The target was the minor capsid protein from the Terrabacteria group.

Target sequence: MSGIRPIPKRLLIHSVEYEEYIQDDRWGDSFAPPVTIEFVRMEPATAMNRNTTREEVVAQHVLFIDRVFSKPFVQMKEKSKVTFQGKEYEVHKVNVHYTFGPDPHHYEVELV

Starting nanobody sequence, numbered sequentially along the chain: QVQLVESGGGLVQPGGSLRLSCAASGFTISDYLTTWVRQAPGKGPEWIAVIASETNIYRTDSTKGRFTISRDNAKNTLYLQMTSLKPEDTALYYCAKLGGLGDDEDGNYRGPGTQVTVSS

Backbone model:
């Protein structure tokens, strides 16, 4: 009944480069420099497109970021760039998963 | 709230050194990407460095290794060690926290900046 365990570290075998989208009057629309986020998991995704037009963007991957093991534990921003194995993806949606406290347990990041 | 307060700027002679400090409150600095940015008069902002961890740091080539970002997680404080300062380093230096809190807020959280003036 106590706390929920982190994503097992043996599943967090990937690293990605992350460039955060910045929308700021002082900086304009731009990307922050790339940094590496370690101990994450890239999973292929099959998106169900039940309630949308044929023009809806379908996620290609879901990126798992764990509070305990991923370095750093970053809540990504929509429109940011993620590079994995030389391919660039855009952050489409960030799903925040909580347990019993106010702090997130992990993120599931839909990439397109 | 999130607050970032820079200090350590000032007037320095060419070749001098400064350490800028950025005291963070309202969030744990080690949970986020944090960065130093500078803006000189008449120029756009320039990313100086981004720290994700002590072993995962971006540094701009334009400072040619003279500036080192670091942090002290126990003090919740970000640093920029500046050496061999040149007149072209004169700028307003800001620290910033990157990443949102789940809502799509547009603004970065950043401080008011600290002025560095290298006089020659």
């Amino acid at each position: 009944m106590s706390g929920i365990r982190p994503i097992p570290k043996r599943l967090l075998i990937h690293s990605v480069e992350y460039e955060e989208y910045i929308q700021d009057d002082r900086w304009g629309d731009s990307f922050a420099p790339p940094v590496t986020i370690e101990f994450v998991r890239m999973e292929p995704a099959t998106a169900m497109n039940r309630n949308t037009t044929r023009e809806e963007v379908v996620a290609q991957h879901v990126l798992f970021i764990d509070r305990v093991f991923s370095k750093p534990f970053v809540q990504m921003k929509e429109k940011s760039k993620v590079t994995f194995q030389g391919k660039e993806y855009e952050v489409h949606k960030v799903n925040v998963h909580y347990t019993f406290g106010p702090d997130p347990h992990h993120y599931e990041v839909e990439l397109v | 709230q999130v607050q970032l307060v820079e200090s350590g700027g000032g007037l320095v002679q060419p070749g001098g050194s400064l350490r800028l400090s950025c005291a963070a409150s309202g969030f744990t600095i080690s949970d986020y990407l944090t960065t130093w940015v500078r803006q000189a008069p008449g120029k756009g902002p320039e990313w100086i460095a981004v720290i994700a961890s002590e072993t995962n740091i971006y540094r701009t080539d334009s400072t040619k290794g003279r500036f080192t970002i670091s942090r002290d997680n126990a003090k919740n404080t970000l640093y920029l060690q500046m050496t061999s300062l040149k007149p072209e380093d004169t700028a307003l230096y800001y620290c910033a926290k990157l990443g949102g809190l789940g809502d799509d807020e547009d603004g970065n959280y950043r401080g008011p900046g600290t002025q560095v003036t290298v006089s020659s």

All structures and binding effects described here were computed, and none was measured.

V50I likely made the binder neither tighter nor looser than the starting design, which remained the baseline. In CDR2, both valine and isoleucine lay against target Pro33 and Val35, suggesting that this nonpolar patch had room for an extra carbon but little use for it.

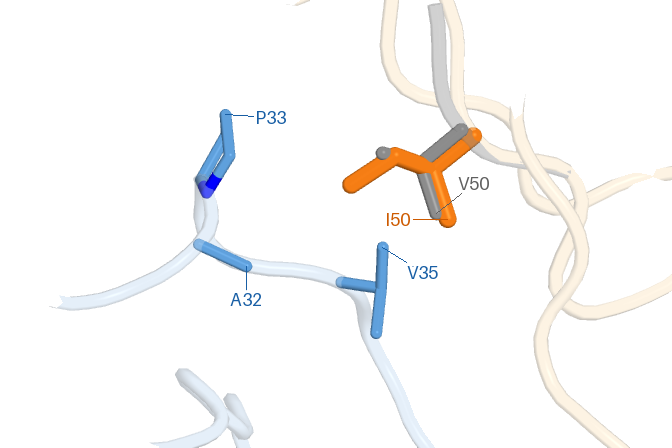
V50I beside target Ala32, Pro33 and Val35, with the old side chain in gray, the new one in orange and target residues in blue. Each close-up shows one of several predicted models, with close polar atoms joined by dashes; some don't hold up in repeat predictions, and the text doesn't count them.

The N108S variant was predicted to gain substantial affinity and became the baseline. In CDR3, Asn108 had only grazed target Glu20, Ile22, Asp24, Trp27 and Lys77, and serine was similarly peripheral. Binder Ala96 and Arg110 gained contacts with target Trp27, so the benefit may have been indirect; the serine's own contacts did not explain it.

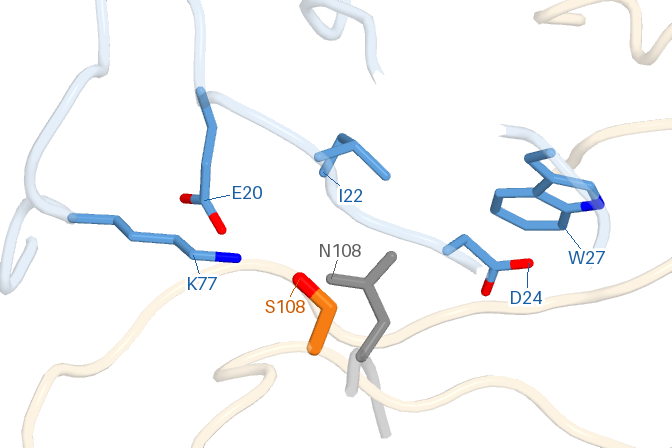
N108S with target Glu20, Ile22, Asp24, Trp27 and Lys77.

For V50T/A96N/G100S, the predicted change in binding was a large decrease, and no reliable complex was obtained. Polar groups replaced the nonpolar surfaces of binder Val50, against target Pro33 and Val35, and of Ala96, against target Trp27. Serine may also have disturbed the backbone hydrogen bond between binder Gly100 and target Gln75, but these effects could not be separated.

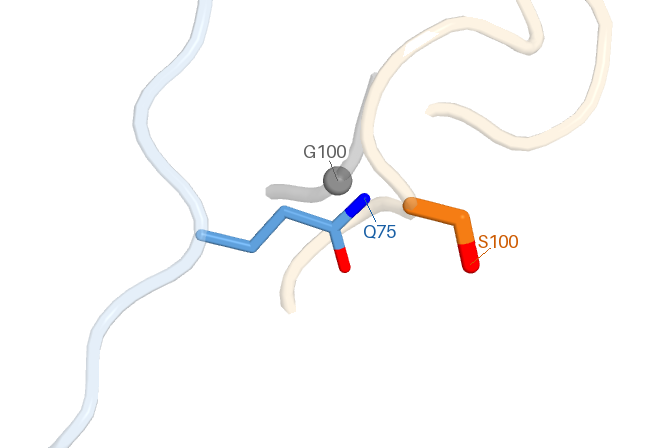
G100S beside target Gln75.

Y58F likely left binding as tight as in the baseline and was not retained. Either ring at this CDR2 position rested on target Pro33, so the tyrosine hydroxyl appeared dispensable in this background. Binder Tyr109 gained a hydrogen bond to target Asp24 without evident benefit.

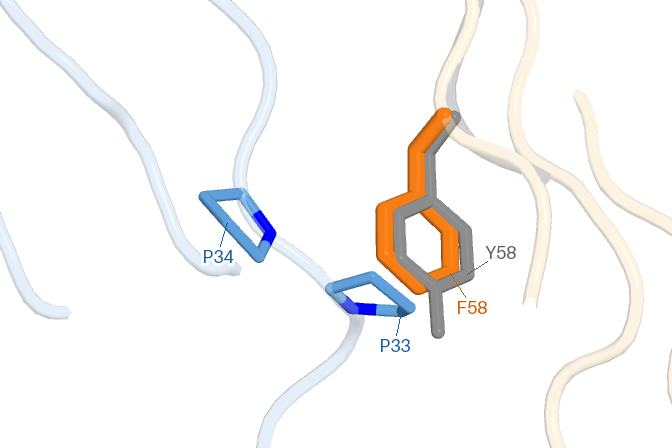
Y58F with target Pro33 and Pro34.

The N56Q/L98A/G107Y variant was expected to lose much of its affinity and could not be placed on the target with confidence. Binder Asn56 had hydrogen-bonded to the backbone of target Thr36, a geometry that the longer glutamine might not reproduce. In CDR3, Leu98 had lightly touched target Glu20, Ile22 and Ala32, and Gly107 had brushed target Lys77. No single replacement could be blamed.

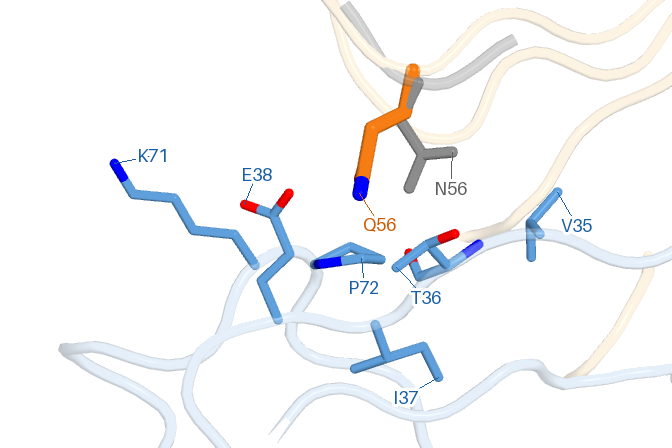
N56Q laid onto the baseline pose, near target Val35, Thr36 and Pro72.

The computed effect of Y58M/G100S/L101H was a decrease in binding. Methionine contacted target Pro34 and Val35 instead of Pro33, and histidine lay more closely against target Gln75 than leucine had. Binder Ser100 lacked the glycine's backbone hydrogen bond to Gln75, and contacts with target Thr36, Trp27 and Arg26 were lost elsewhere. These losses may have outweighed new hydrogen bonds to target Phe31 and Asp24.

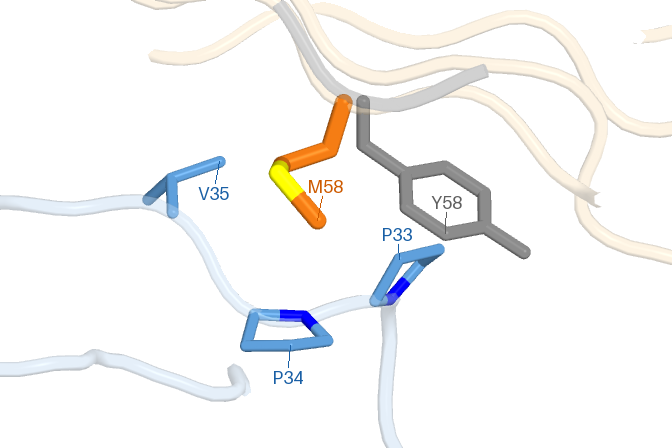
Y58M with target Pro33, Pro34 and Val35.

A52P/L98F/G99N likely made the binder much looser, and no dependable binding mode emerged. In the baseline, binder Ala52 had contacted target Pro72, Leu98 had skimmed the target surface, and the Gly99 backbone had hydrogen-bonded to target Glu20. Proline's restricted backbone in CDR2 or the added bulk in CDR3 could have upset this arrangement.

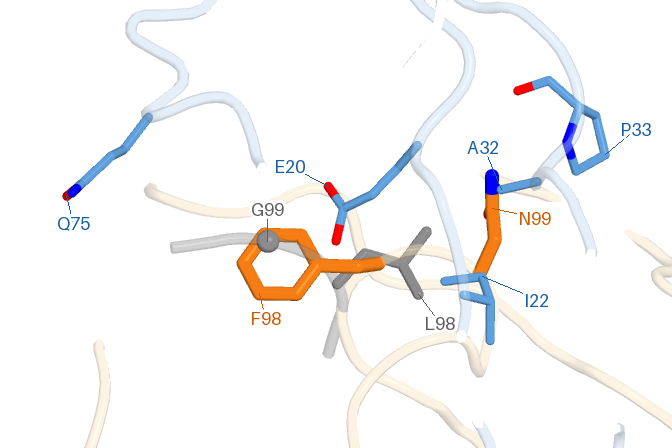
L98F/G99N laid onto the baseline pose, with target Glu20, Ile22, Ala32, Pro33 and Gln75.

The V50I/G99Q variant was predicted to keep the affinity of the baseline and was not carried forward. Isoleucine again preserved the valine's contacts. Glutamine kept the backbone hydrogen bond to target Glu20 and added one from its side chain, while binder Asp103 formed a salt bridge with target Lys77. However, the pose shifted and binder Tyr94 lost its hold on target Arg26 and Trp27, possibly cancelling the gains.

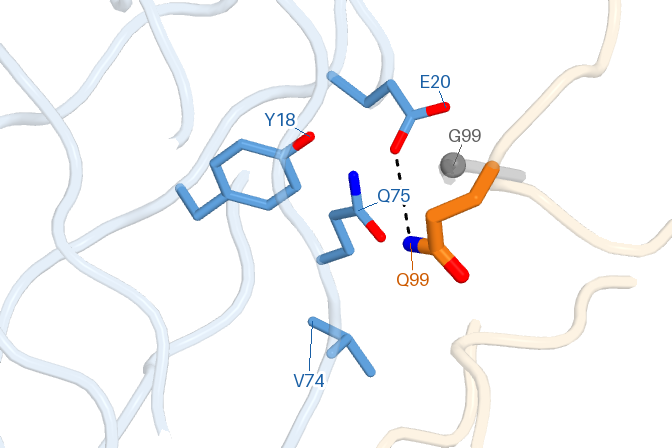
G99Q with target Tyr18, Glu20, Val74 and Gln75.

For L98D/G107I/S108G, the modelled change in binding was a large decrease, with no trustworthy structure of the complex. All three original residues had touched the target only lightly, so lost contacts explained little. Aspartate might have been repelled by target Glu20, or moving a glycine along CDR3 might have altered the loop's shape.

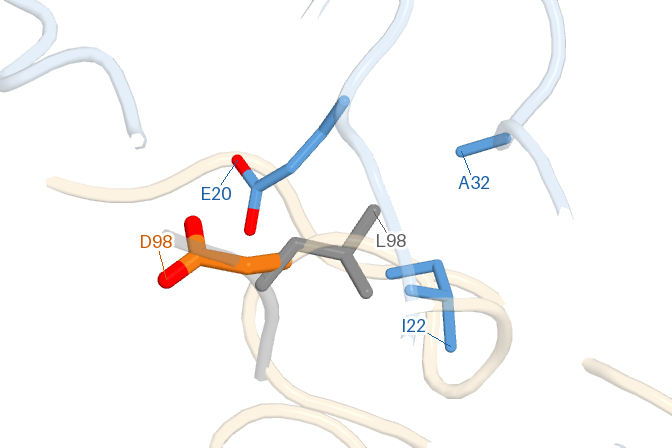
L98D laid onto the baseline pose, with target Glu20, Ile22 and Ala32.

G99A/D103N/S108N likely made the binder much tighter, and it became the baseline. Binder Ala99 kept the backbone hydrogen bond to target Glu20, and Asn103 brushed target Gln75 and Tyr107, where aspartate had made no lasting contact. The restored Asn108 now hydrogen-bonded to target Lys77. In CDR2, Tyr58 took over contacts with target Val35 and Thr36 from binder Leu33 and Asn56. No replacement could be credited alone, and the return of asparagine suggested that its value depended on the surrounding loop.

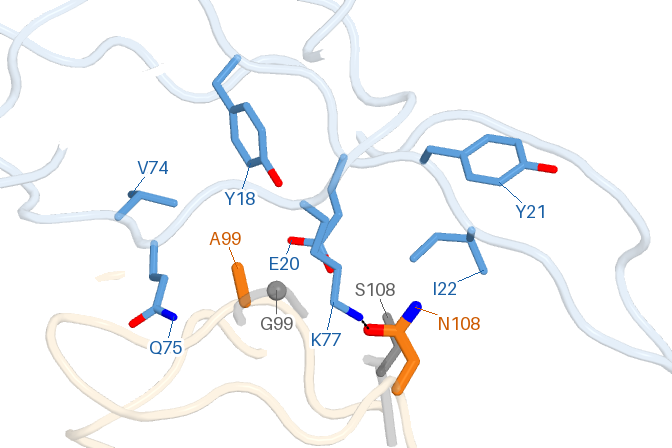
G99A/S108N with target Glu20, Ile22, Gln75 and Lys77 among the surrounding residues.

The G102L variant was predicted to lose a great deal of affinity. Binder Gly102 had used its backbone to hydrogen-bond with the backbone of target Phe73 and with target Tyr107, whereas leucine made no stable target contact. Glycine probably allowed a close approach or backbone conformation that a residue with a side chain could not match.

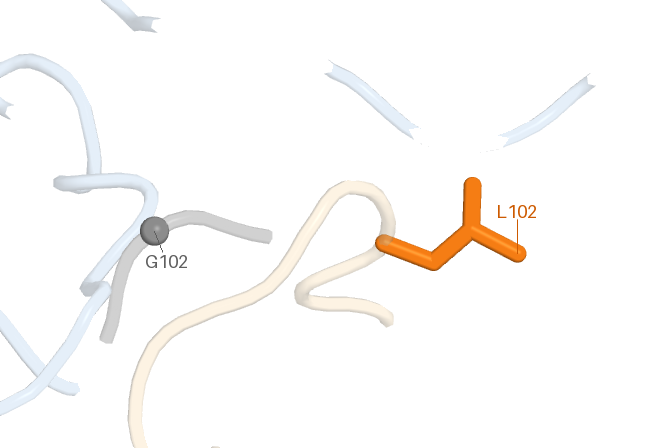
G102L with the old binder laid onto the new pose and no target residue near enough to be drawn.

The computed result for L98R/N103Y was a large decrease in binding. Binder Leu98 had by now settled against target Glu20 and Ile22. Arginine kept only the Glu20 contact, forming no salt bridge despite its opposite charge, and Tyr103 found no steady partner. The pose shifted and framework residues Val37 and Trp47 parted from target Trp27, suggesting that the disturbance spread well beyond CDR3.

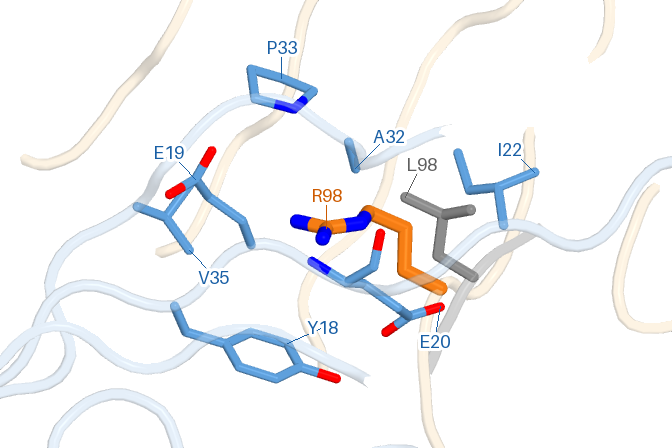
L98R with nearby target residues including Glu20, Ile22 and Ala32.

A52L likely produced a much looser binder. Leucine retained the alanine's contact with target Pro72 and also reached Val35. However, binder Leu33 lost target Val74, and binder Tyr58 lost target Val35 and its hydrogen bond to the Thr36 backbone. The larger side chain appeared to gain its contact by displacing its neighbours.

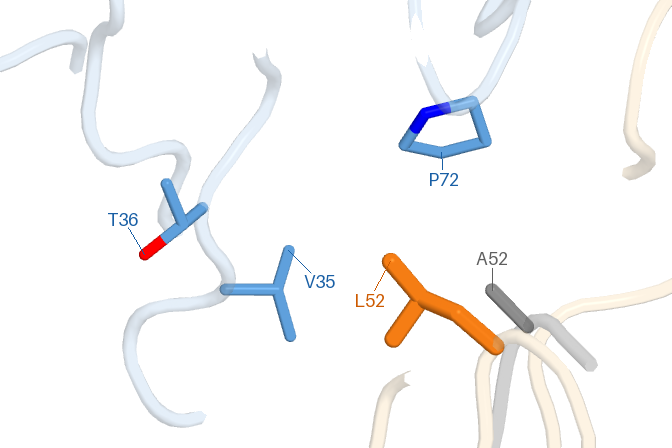
A52L with target Val35, Thr36 and Pro72.

The N103T variant was expected to match the baseline in affinity and was not retained. Threonine, like asparagine, only grazed target Gln75 and Tyr107, consistent with a peripheral position that accepted either small polar residue. Binder Glu105 lost its packing with target Lys77, and Asn108 its hydrogen bond to that lysine, at no evident cost.

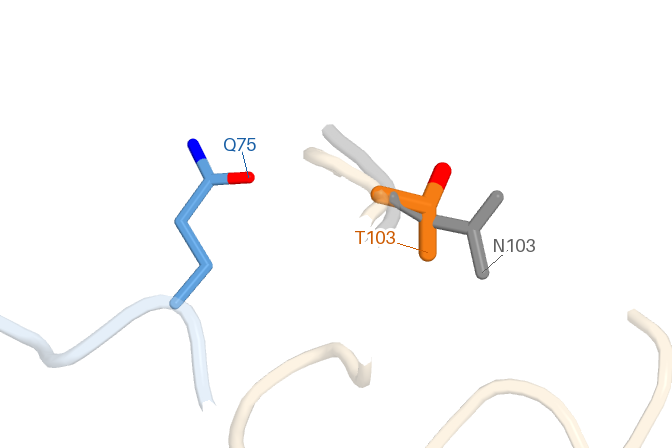
N103T beside target Gln75.

For Y58W/G102N, the predicted change in binding was a large decrease. Tryptophan lay on target Pro33 and Pro34, giving up the tyrosine's contacts with Val35 and Thr36. Binder Asn102 lost the glycine's hydrogen bonds to target Phe73 and Tyr107. The resemblance to G102L suggested that removing glycine was sufficient, although tryptophan may have contributed.

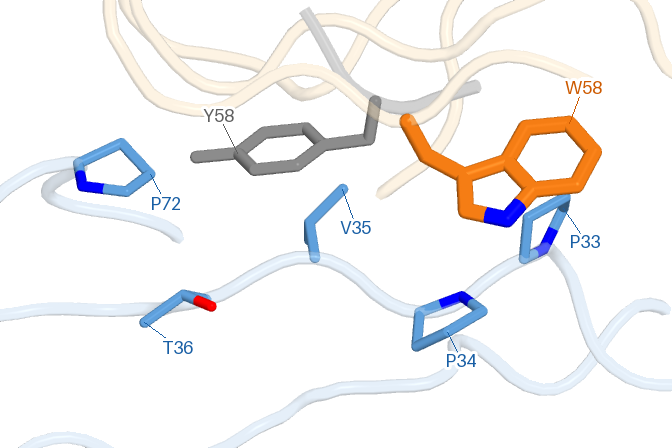
Y58W with target Pro33, Pro34, Val35, Thr36 and Pro72.

E105D/N108W likely made the binder tighter, and it became the baseline. In place of the asparagine's hydrogen bond to target Lys77, tryptophan spread across target Ile22, Asp24 and Trp27 and hydrogen-bonded to Asp24. Binder Gln39 also gained a hydrogen bond to Trp27. Binder Asp105 still touched Lys77, but lost the glutamate's salt bridge and sat near the like charge of target Glu20. The broad indole contact plausibly outweighed these costs, although neither replacement was tested alone.

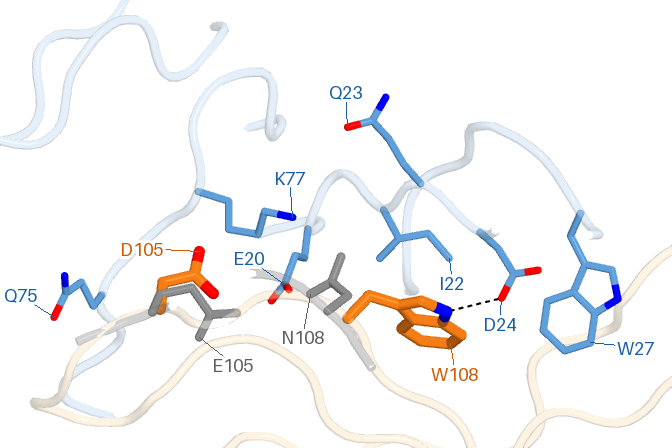
E105D/N108W with target residues including Glu20, Ile22, Asp24, Trp27 and Lys77.

The L98F variant was predicted to lose affinity. Phenylalanine kept the leucine's contacts with target Glu20 and Ala32 and added Ile22. Yet binder Leu33, Val50 and Tyr58 lost contact with target Val74, Val35 and Pro34, respectively. The rigid ring may have kept neighbouring parts of the interface from closing.

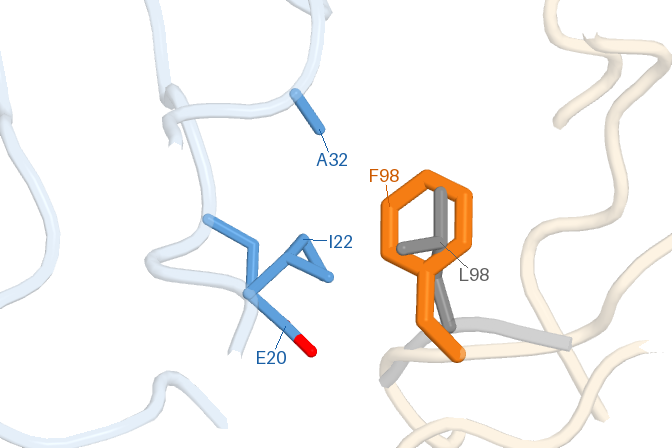
L98F with target Glu20, Ile22 and Ala32.

The modelled effect of Y58D/L101P was a large decrease in binding, and the binder's placement became uncertain. Binder Tyr58 had covered target Pro33 and Pro34, a nonpolar surface probably ill suited to aspartate. Binder Leu101 had rested on target Val74, and proline there could also have distorted the hydrogen-bonding glycines on either side. Either replacement could have been responsible.

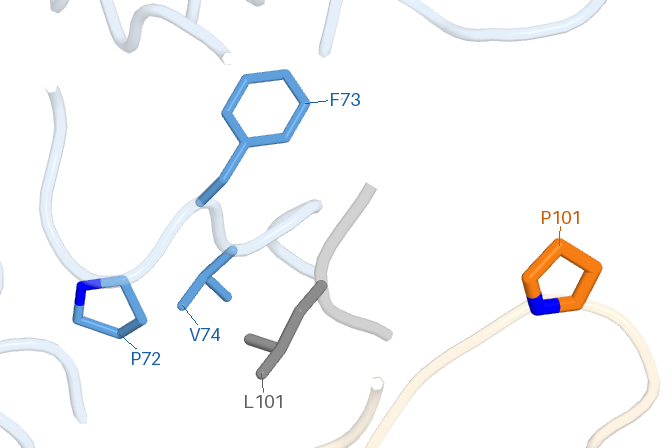
L101P laid onto the baseline pose, with target Pro72, Phe73 and Val74.

L33Y/D104N likely made the binder much looser. In CDR1, tyrosine kept the leucine's contact with target Val74 and added Tyr18, Val35 and Pro72, while binder residue 104 stayed at the fringe of target Gln75. Binder Asp105 moved away from target Glu20 and Lys77, and binder Arg110 no longer rested against target Asp24. Crowding by tyrosine was possible, but the contacts did not clearly explain so large a loss.

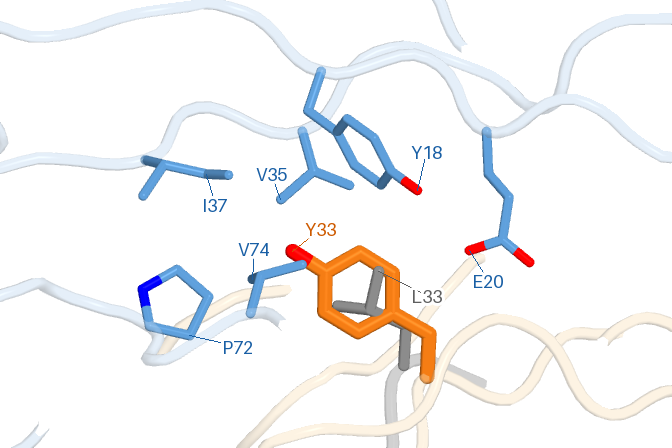
L33Y with target residues including Tyr18, Val35, Pro72 and Val74.

The best design overall was the baseline established by E105D/N108W, which differed from the start by G99A/D103N/E105D/N108W. It was predicted to bind far better than the starting nanobody, and its interface was modelled with confidence.

Final sequence: QVQLVESGGGLVQPGGSLRLSCAASGFTISDYLTTWVRQAPGKGPEWIAVIASETNIYRTDSTKGRFTISRDNAKNTLYLQMTSLKPEDTALYYCAKLAGLGNDDDGWYRGPGTQVTVSS

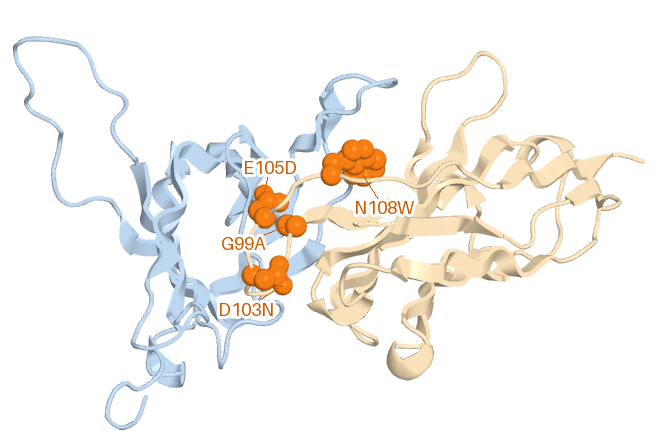
The whole final complex, with the target in pale blue, the binder in pale orange and side chains that differ from the start as orange spheres.

Taken together, the predictions favored a binder that surrounded target Trp27 with framework residues Val37, Gln39, Pro45, Tyr94 and Arg110 and, in the best design, a large aromatic side chain at position 108. Binder Arg110 also supplied a positive charge for target Asp24 and Asp25. The target's nonpolar stretch from Ala32 to Val35 suited binder Trp47, valine or isoleucine at position 50, and tyrosine or phenylalanine at position 58, while binder Asn56 hydrogen-bonded to the adjacent Thr36 backbone. CDR3 relied largely on its main chain, with Ala99, Gly100 and Gly102 hydrogen-bonding to target Glu20, Gln75, Phe73 and Tyr107.

The predictions also favored keeping both of those glycines, alanine at binder position 52, leucines at 33, 98 and 101, and a small polar residue at 103. They argued most directly against replacing Gly102 or enlarging residues 52 and 98. On the weaker evidence of combined replacements, they also disfavored charge at 58 or 98, proline at 52 or 101, and tyrosine at 33. Extra contacts from a bulkier side chain were often offset by losses elsewhere in the interface.